# Interface substitutions in an antibody Fv against a bacterial DUF861 domain-containing protein

Target sequence: MSASIVRLDGEVEADTSEPAGDRLIAGHPRMEVRNYFADGTQQFFAGRWSATRGKWRIRYTENELCVMTAGRVVLESTTGQRCTFGPGDAFVVPAGFVGTWEVIEDCAKIYAIFESKD

Starting Fv: VH: EVQLVESGGGLVKPGGSLRLSCAASGFTFSDHNMHWVRQTPEKRLEWVATINKDGSSTYFPDSVKGRFTISRDNAKNSLYLQMNSLRAEDTAVYYCAREGVIDNGNWLFALDVWGQGTTVTVSS VL: DIVMTQTPLSLSVTPGQPASISCKSSQRLSLEQGKSHLNWYLQKPGQSPQLLIYFISDRFSGVPDRFSGSGSGTDFTLKISRVEAEDVGVYYCMQNSKYPYTFGGGTKVEIK

Folding the sequences together gives this model.
């Protein structure tokens, strides 16, 4: 059976959430995820994500390509690297990243995630 | 030495109330989220409550929501669990647990310090 | 609620031999903003639980390097490369990715 091309648009029910309270630093951010694709090994995912203003602690086990489509965010590592991203910016949050995600203006992104089972 | 010492456990009849206390020492209490975790007679561990470091947010599983209240007094380095409308299934050893902040440059969201526990028995 | 299922329920191990404990979650622990908050605790006889591993594979400070954790998605493993007498007790996995936080049922490790 041939695989089909998957569009990252259309009707997928959003998964809504907030950062767990023990990770929350500021605000009351609300997030939505629409995951359009997961591969057969459950290692590769692609979809859309959005969030409202707030700041929370993050720690990644996966490599994530982010392409911002709206808003403005600041990522800061615990080692002091600080980056600001807005619409059209593309960046990777690598596995092992430890820091914070701050939403300055309500934001949205397209993502692709790879997490090795190794 | 970092320590958590629970107190206030005892025997209580169904429908009754108890208030548990936890005295913290050896660390800056107000920097840490705090938790209660209980261990049933069958040795199962159950998370019971969380309170964030400034006390502004609290969290509970459905099994105790509405019956239990968690609070803290950062000036007294103390954590509390008010337990109302107690049931037989609430019988357990209740542990006070500290959430860590940083370990080797990584966020530590795990419970890195546990007290000795205080026993609550709910029986007729 | 996320159910954490541990296997085996008990292990009897010759000193110096490896041990492996499985923890399976009923759903993926997280897709967004980091993957999984999966921890391992040891409760030695007569003691309260103590942290061994957090964030799947990070050894807590002071934990011997014979303990290692691995896994992703729904499948997680704790390995002890060479079991020693002091490793006796009950091992619990725990997820703190999503409320309510939940523990596995425990795996008792004994020396034979």
């Amino acid at each position: 059976m041939s695989a089909s091309i998957v569009r990252l648009d259309g009707e997928v029910e959003a998964d809504t959430s907030e950062p767990a309270g023990d990770r929350l630093i500021a605000g009351h951010p609300r997030m939505e995820v629409r995951n359009y694709f997961a591969d057969g090994t459950q290692q590769f995912f692609a979809g859309r994500w959005s969030a409202t203003r707030g700041k929370w602690r993050i720690r990644y086990t996966e490599n994530e390509l982010c392409v911002m489509t709206a808003g403005r965010v600041v990522l800061e590592s615990t080692t002091g690297q600080r980056c600001t991203f807005g619409p059209g910016d593309a960046f990777v949050v690598p596995a092992g990243f430890v820091g914070t995600w701050e939403v300055i203006e309500d934001c949205a992104k397209i993502y692709a995630i790879f997490e090795s089972k190794d | 030495e970092v320590q958590l010492v629970e107190s206030g456990g005892g025997l209580v009849k169904p429908g009754g109330s108890l208030r548990l206390s936890c005295a913290a020492s050896g660390f800056t209490f107000s920097d840490h989220n705090m938790h209660w975790v209980r261990q049933t007679p069958e040795k199962r561990l159950e998370w019971v409550a969380t309170i964030n470091k400034d006390g502004s947010s609290t969290y509970f599983p459905d099994s105790v929501k509405g019956r239990f209240t968690i609070s803290r007094d950062n000036a007294k380095n103390s954590l509390y669990l008010q337990m109302n409308s107690l049931r037989a299934e609430d019988t357990a050893v209740y542990y006070c647990a500290r959430e860590g902040v940083i370990d080797n440059g990584n966020w530590l969201f795990a419970l890195d310090v546990w007290g000795q526990g205080t026993t609550v028995t709910v029986s007729s | 609620d996320i159910v954490m299922t541990q296997t085996p329920l008990s292990l009897s191990v010759t000193p110096g031999q490896p041990a492996s404990i499985s923890c399976k979650s009923s759903q993926r622990l997280s897709l967004e903003q980091g993957k999984s908050h999966l921890n391992w605790y040891l409760q030695k006889p007569g003691q309260s639980p103590q942290l061994l591993i957090y964030f799947i594979s990070d050894r807590f400070s002071g934990v011997p390097d014979r303990f290692s954790g691995s896994g992703s998605g729904t499948d997680f493993t704790l390995k002890i490369s060479r079991v020693e007498a002091e490793d006796v007790g009950v091992y619990y996995c725990m997820q703190n990715s999503k409320y309510p936080y939940t523990f596995g049922g425990g795996t008792k490790v004994e020396i034979k």

The site on this DUF861 protein includes a loop carrying Asp22 and Arg23, a strand carrying Arg57 and Arg59, and a surface around Phe45 and Trp49. All structures and outcomes here are computed predictions, not measurements. Numbering is sequential along each chain, and each candidate is compared with its parent, the best design so far.

## CDR-H3 and the light-chain loops

Incorporating heavy-chain Glu99Arg and light-chain Gln33Tyr is predicted to reduce affinity. In the parent, the glutamate lies against the like-charged target Asp22, and the glutamine rests on target Trp56 and Trp101. Arginine might seem a better partner for an aspartate, but the candidate yields no reliable pose, so contacts cannot explain the loss.

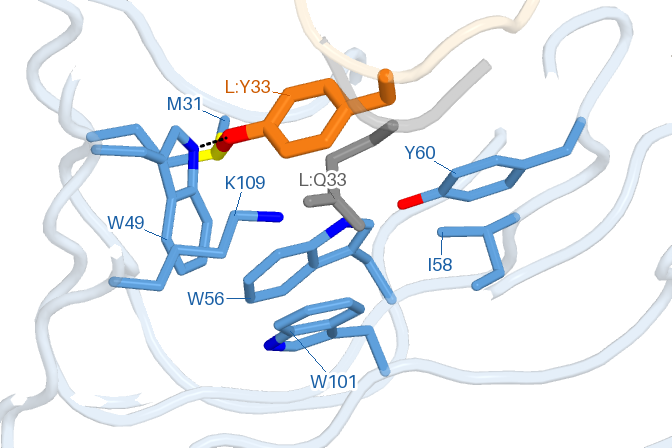
Light-chain Gln33Tyr is shown with the old side chain in gray, the new in orange, and target residues including Trp49, Trp56 and Trp101 in blue. Dashes in these pictures mark polar contacts in a single prediction; a bond that most other predictions lack is treated as absent in the text.

Predicted binding after heavy-chain Trp107Tyr and light-chain Asp58Gln is weaker. The parent's tryptophan covers target Arg57, Thr78, Val98 and Gly99, and its aspartate forms a salt bridge with target Arg59. A smaller ring and a lost charge could both matter, although the new complex is too uncertain to interpret.

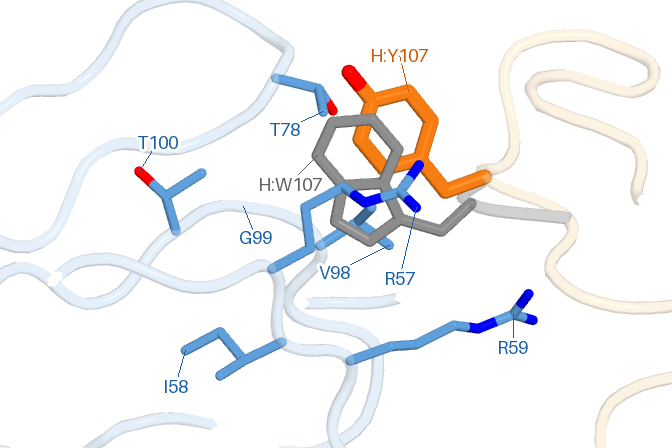
Heavy-chain Trp107Tyr is overlaid on the parent's pose beside target Arg57, Arg59, Thr78 and Val98.

Relative to the parent, heavy-chain Phe109Trp and light-chain Asn96Trp make the modelled interaction weaker. The phenylalanine sits against target Arg23 and Arg57, and the asparagine's backbone hydrogen-bonds to the same Arg23. Tryptophans may crowd this region, but no dependable pose confirms that.

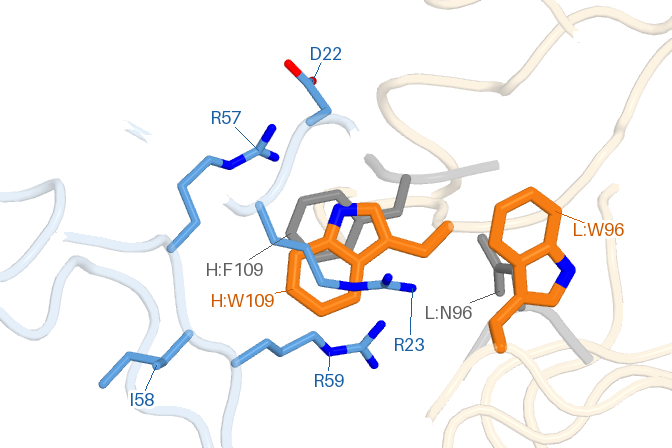
Heavy-chain Phe109Trp and light-chain Asn96Trp appear with target Asp22, Arg23 and Arg57.

## CDR-L1 and the heavy-chain contacts around target Asp22 and His28

With heavy-chain Asn33Ser and light-chain Glu32Ser, predicted affinity rises sharply, and this candidate becomes the parent. In CDR-H1, the asparagine only grazes target Asp22, whereas serine hydrogen-bonds to it through both backbone and side chain. The light-chain serine trades glutamate's contacts with target Ser17 and Val33 for hydrogen bonds to target Glu64 and Lys109 and contact with Tyr111. Better hydrogen bonding and removal of an acid near target Glu64 may both contribute.

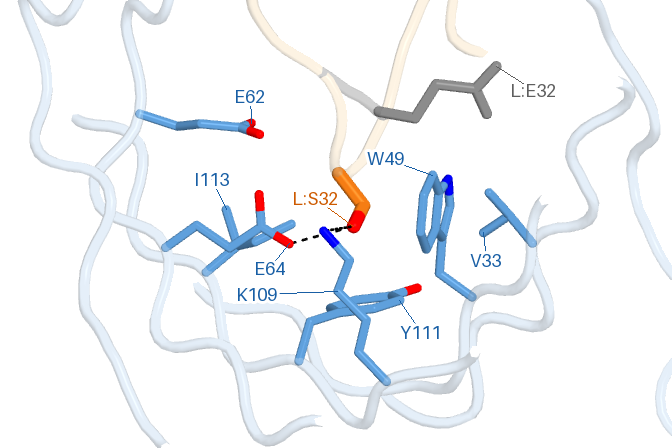
Light-chain Glu32Ser is shown with target Val33, Glu64, Lys109 and Tyr111.

The candidate with heavy-chain Ser57Arg and light-chain His37Tyr has a higher computed affinity and is carried forward. The CDR-H2 serine hardly reaches target His28, while the longer arginine lies against target Leu24 and hydrogen-bonds to the Gly27 backbone. Tyrosine keeps histidine's packing against target Arg23 but loses its hydrogen bond. Arginine's reach is a plausible, though not isolated, cause.

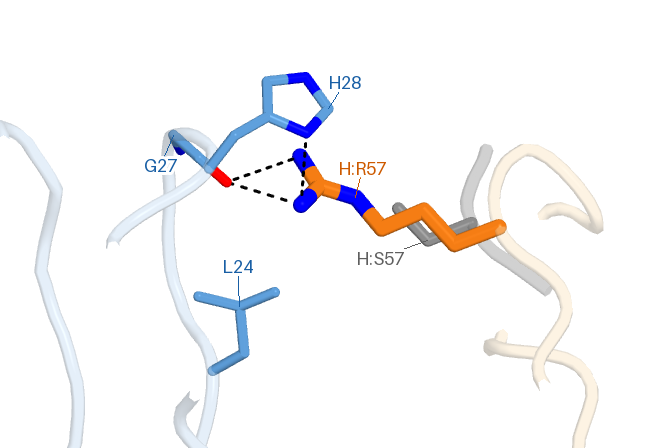
Heavy-chain Ser57Arg is shown with target Leu24, Gly27 and His28.

Incorporating light-chain Gln33Trp and Lys35Asp is expected to boost affinity, and both pass into the parent. Glutamine contacts target Met31, Trp49 and Trp56, whereas tryptophan settles against the hydrophobic target Val33 and Trp49. Aspartate gives up lysine's backbone hydrogen bond to target Arg59 and its contact with Thr61. It only brushes target Arg23, Arg57 and Arg59, but a negative charge may suit that basic neighborhood.

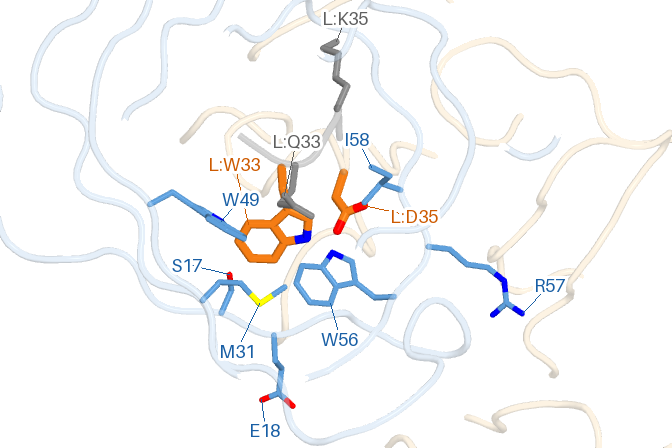
Light-chain Gln33Trp and Lys35Asp appear with target Met31, Trp49, Trp56 and Arg57.

Modelled binding after light-chain Ser32Asp and Asp58His is weaker. The serine, now only skimming target Ser17, becomes an aspartate that bonds to target Trp49 and Lys109 but approaches the like-charged Glu64. In CDR-L2, histidine loses the salt bridge to target Arg59. Either penalty could outweigh the new contacts.

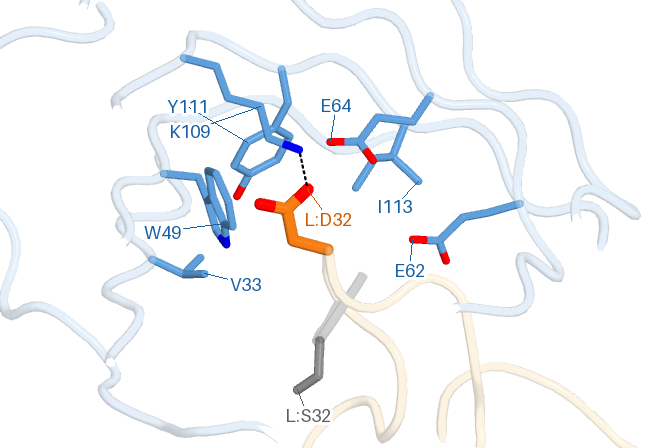
Light-chain Ser32Asp is shown near target Trp49, Glu64 and Lys109, with the parent overlaid on the candidate's pose.

Relative to the parent, heavy-chain Arg57His and light-chain Trp33Gln leave the predicted interaction about as strong, and neither is kept. Histidine retains packing and hydrogen bonding with target His28, though not with Leu24 or Gly27. Glutamine returns to target Met31, Trp56 and Trp101 while still touching Trp49, which may compensate for the missing ring.

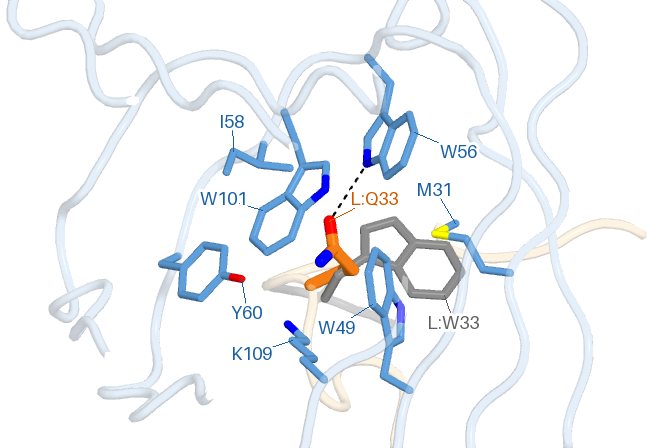
Light-chain Trp33Gln is shown with target Met31, Trp49, Trp56 and Trp101.

With light-chain Ser32Ala and Gly34Leu, computed affinity stays roughly level, and the parent stands. Alanine exchanges a marginal contact with target Ser17 for packing against Tyr111. Glycine skirts target Arg59, Tyr60 and Glu62, and leucine merely grazes target Ser17, so the added bulk appears to find little use.

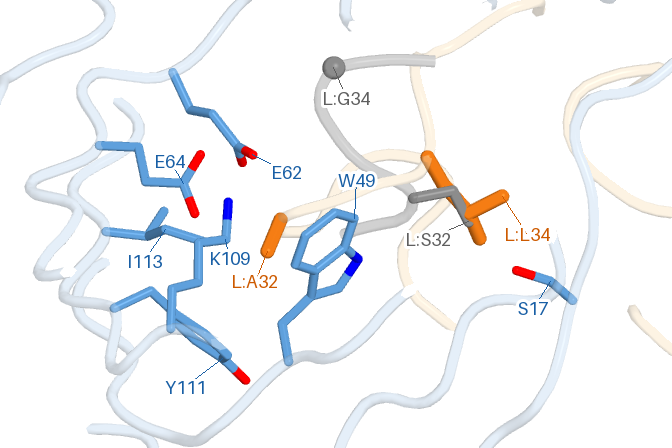
Light-chain Ser32Ala and Gly34Leu appear near target Ser17 and Tyr111, with the parent overlaid on the candidate's pose.

## CDR-L3 and the surrounding loops

The candidate with light-chain Phe55Ser and Tyr99Met has a far lower predicted affinity. Serine largely loses the CDR-L2 phenylalanine's packing against target Arg59 and Thr61. Methionine keeps contact with target Ala20 and adds Glu18, but lacks tyrosine's hydrogen bond to the target Gly21 backbone. Light-chain Tyr101 also releases this loop, suggesting damage at both patches.

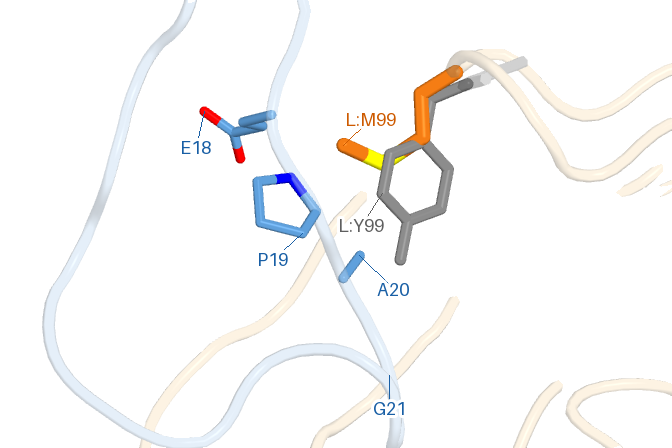
Light-chain Tyr99Met is shown with target Glu18, Pro19, Ala20 and Gly21.

Incorporating heavy-chain Lys53Gly and light-chain Asn96Ser is not expected to alter affinity appreciably, so the parent is retained. Glycine loses lysine's contact with target Asp22. Serine preserves the hydrogen bond to target Arg23, which comes from the binder's backbone. A new salt bridge between light-chain Asp35 and that arginine may offset any loss.

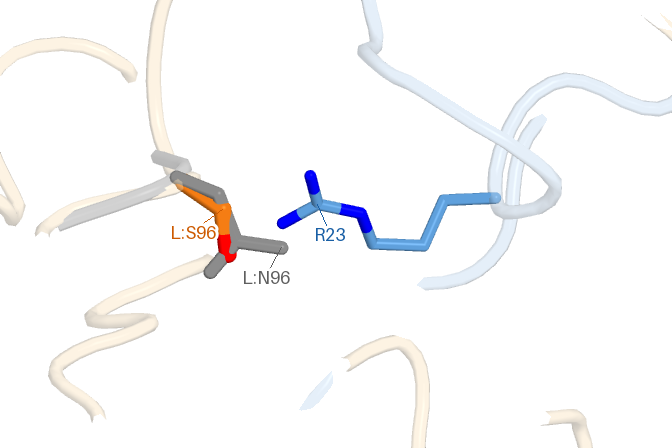
Light-chain Asn96Ser is shown with target Arg23.

Computed binding after light-chain Trp33Val and Asp58Gln is about the same, and the parent stays. Valine keeps target Trp49, exchanges target Val33 for Trp101, and hydrogen-bonds through its backbone to target Tyr60 and Glu64. Glutamine forfeits the salt bridge to target Arg59, which therefore seems dispensable or compensated here.

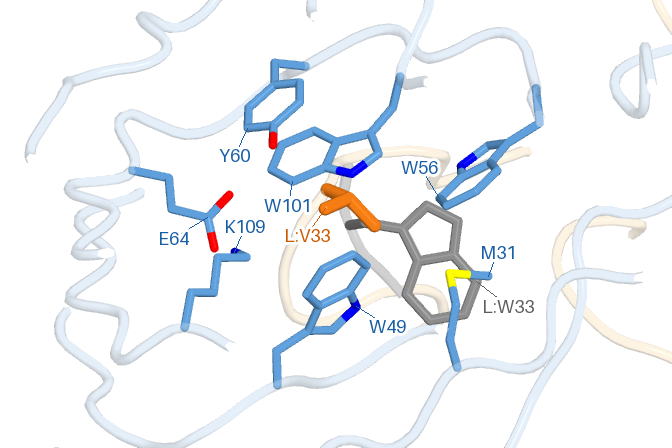
Light-chain Trp33Val is shown with target Trp49, Tyr60, Glu64 and Trp101.

Relative to the parent, heavy-chain Arg57Gly and light-chain Asn96Tyr weaken the predicted interaction. Glycine abandons target Leu24, Gly27 and His28. Tyrosine keeps the backbone hydrogen bond to target Arg23 and adds packing there, but heavy-chain Ser33 loses its hydrogen bonds to target Asp22. Lost reach, crowding of the target loop, or both could be responsible.

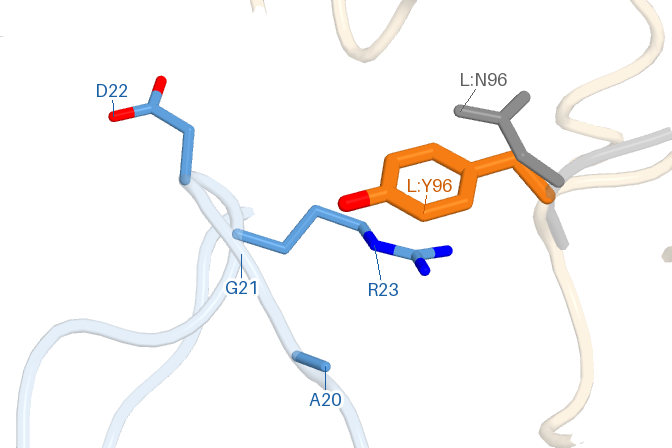
Light-chain Asn96Tyr is shown with target Ala20, Gly21, Asp22 and Arg23.

With light-chain Ser30Lys and Tyr99Thr, modelled affinity falls. Lysine loses serine's hydrogen bond to target Glu115 and scarcely meets Glu62. Threonine seems too short to replace tyrosine against target Ala20 and Gly21, and light-chain Tyr101 again loses its hold on both.

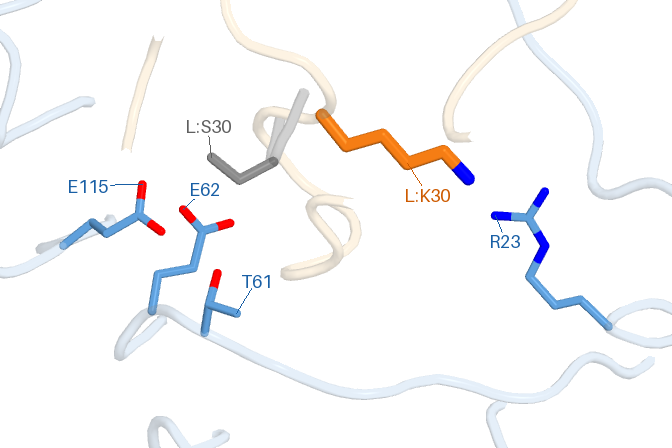
Light-chain Ser30Lys is shown with target Arg23, Thr61, Glu62 and Glu115.

## The whole interface

The best design overall carries heavy-chain Asn33Ser and Ser57Arg with light-chain Glu32Ser, Gln33Trp, Lys35Asp and His37Tyr. Its predicted binding is far stronger than that of the starting Fv, and its interface is modelled with confidence.

Its sequence: VH: EVQLVESGGGLVKPGGSLRLSCAASGFTFSDHSMHWVRQTPEKRLEWVATINKDGSRTYFPDSVKGRFTISRDNAKNSLYLQMNSLRAEDTAVYYCAREGVIDNGNWLFALDVWGQGTTVTVSS VL: DIVMTQTPLSLSVTPGQPASISCKSSQRLSLSWGDSYLNWYLQKPGQSPQLLIYFISDRFSGVPDRFSGSGSGTDFTLKISRVEAEDVGVYYCMQNSKYPYTFGGGTKVEIK

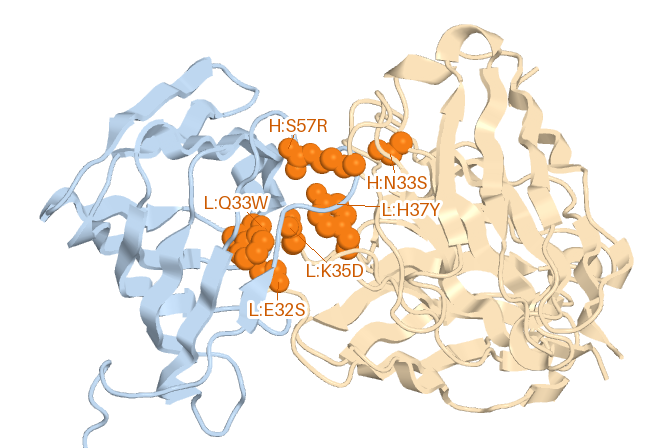
The whole complex is shown with the target in pale blue, the binder in pale orange, and side chains that differ from the start as orange spheres.

Because substitutions come in pairs, preferences at single positions remain inferences. Along the target loop from Ala20 to His28, the predictions favor hydrogen-bonding partners: a small serine at heavy-chain 33, arginine or histidine at heavy-chain 57, and tyrosine at light-chain 99. Against the target's arginines, they favor keeping the aromatic heavy-chain Trp107 and Phe109 and light-chain Phe55, with light-chain Tyr37 and an acidic light-chain 35 nearby. In CDR-L1 they also favor serine at position 30 and a small, neutral residue at 32, while position 33 accepts tryptophan, glutamine or valine.

The predictions disfavor candidates with an acid at light-chain 32, a bulky aromatic at light-chain 96, glycine at heavy-chain 57, or the rings removed from light-chain 55 and 99. They give no support to reversing the charge of heavy-chain Glu99, despite its closeness to target Asp22.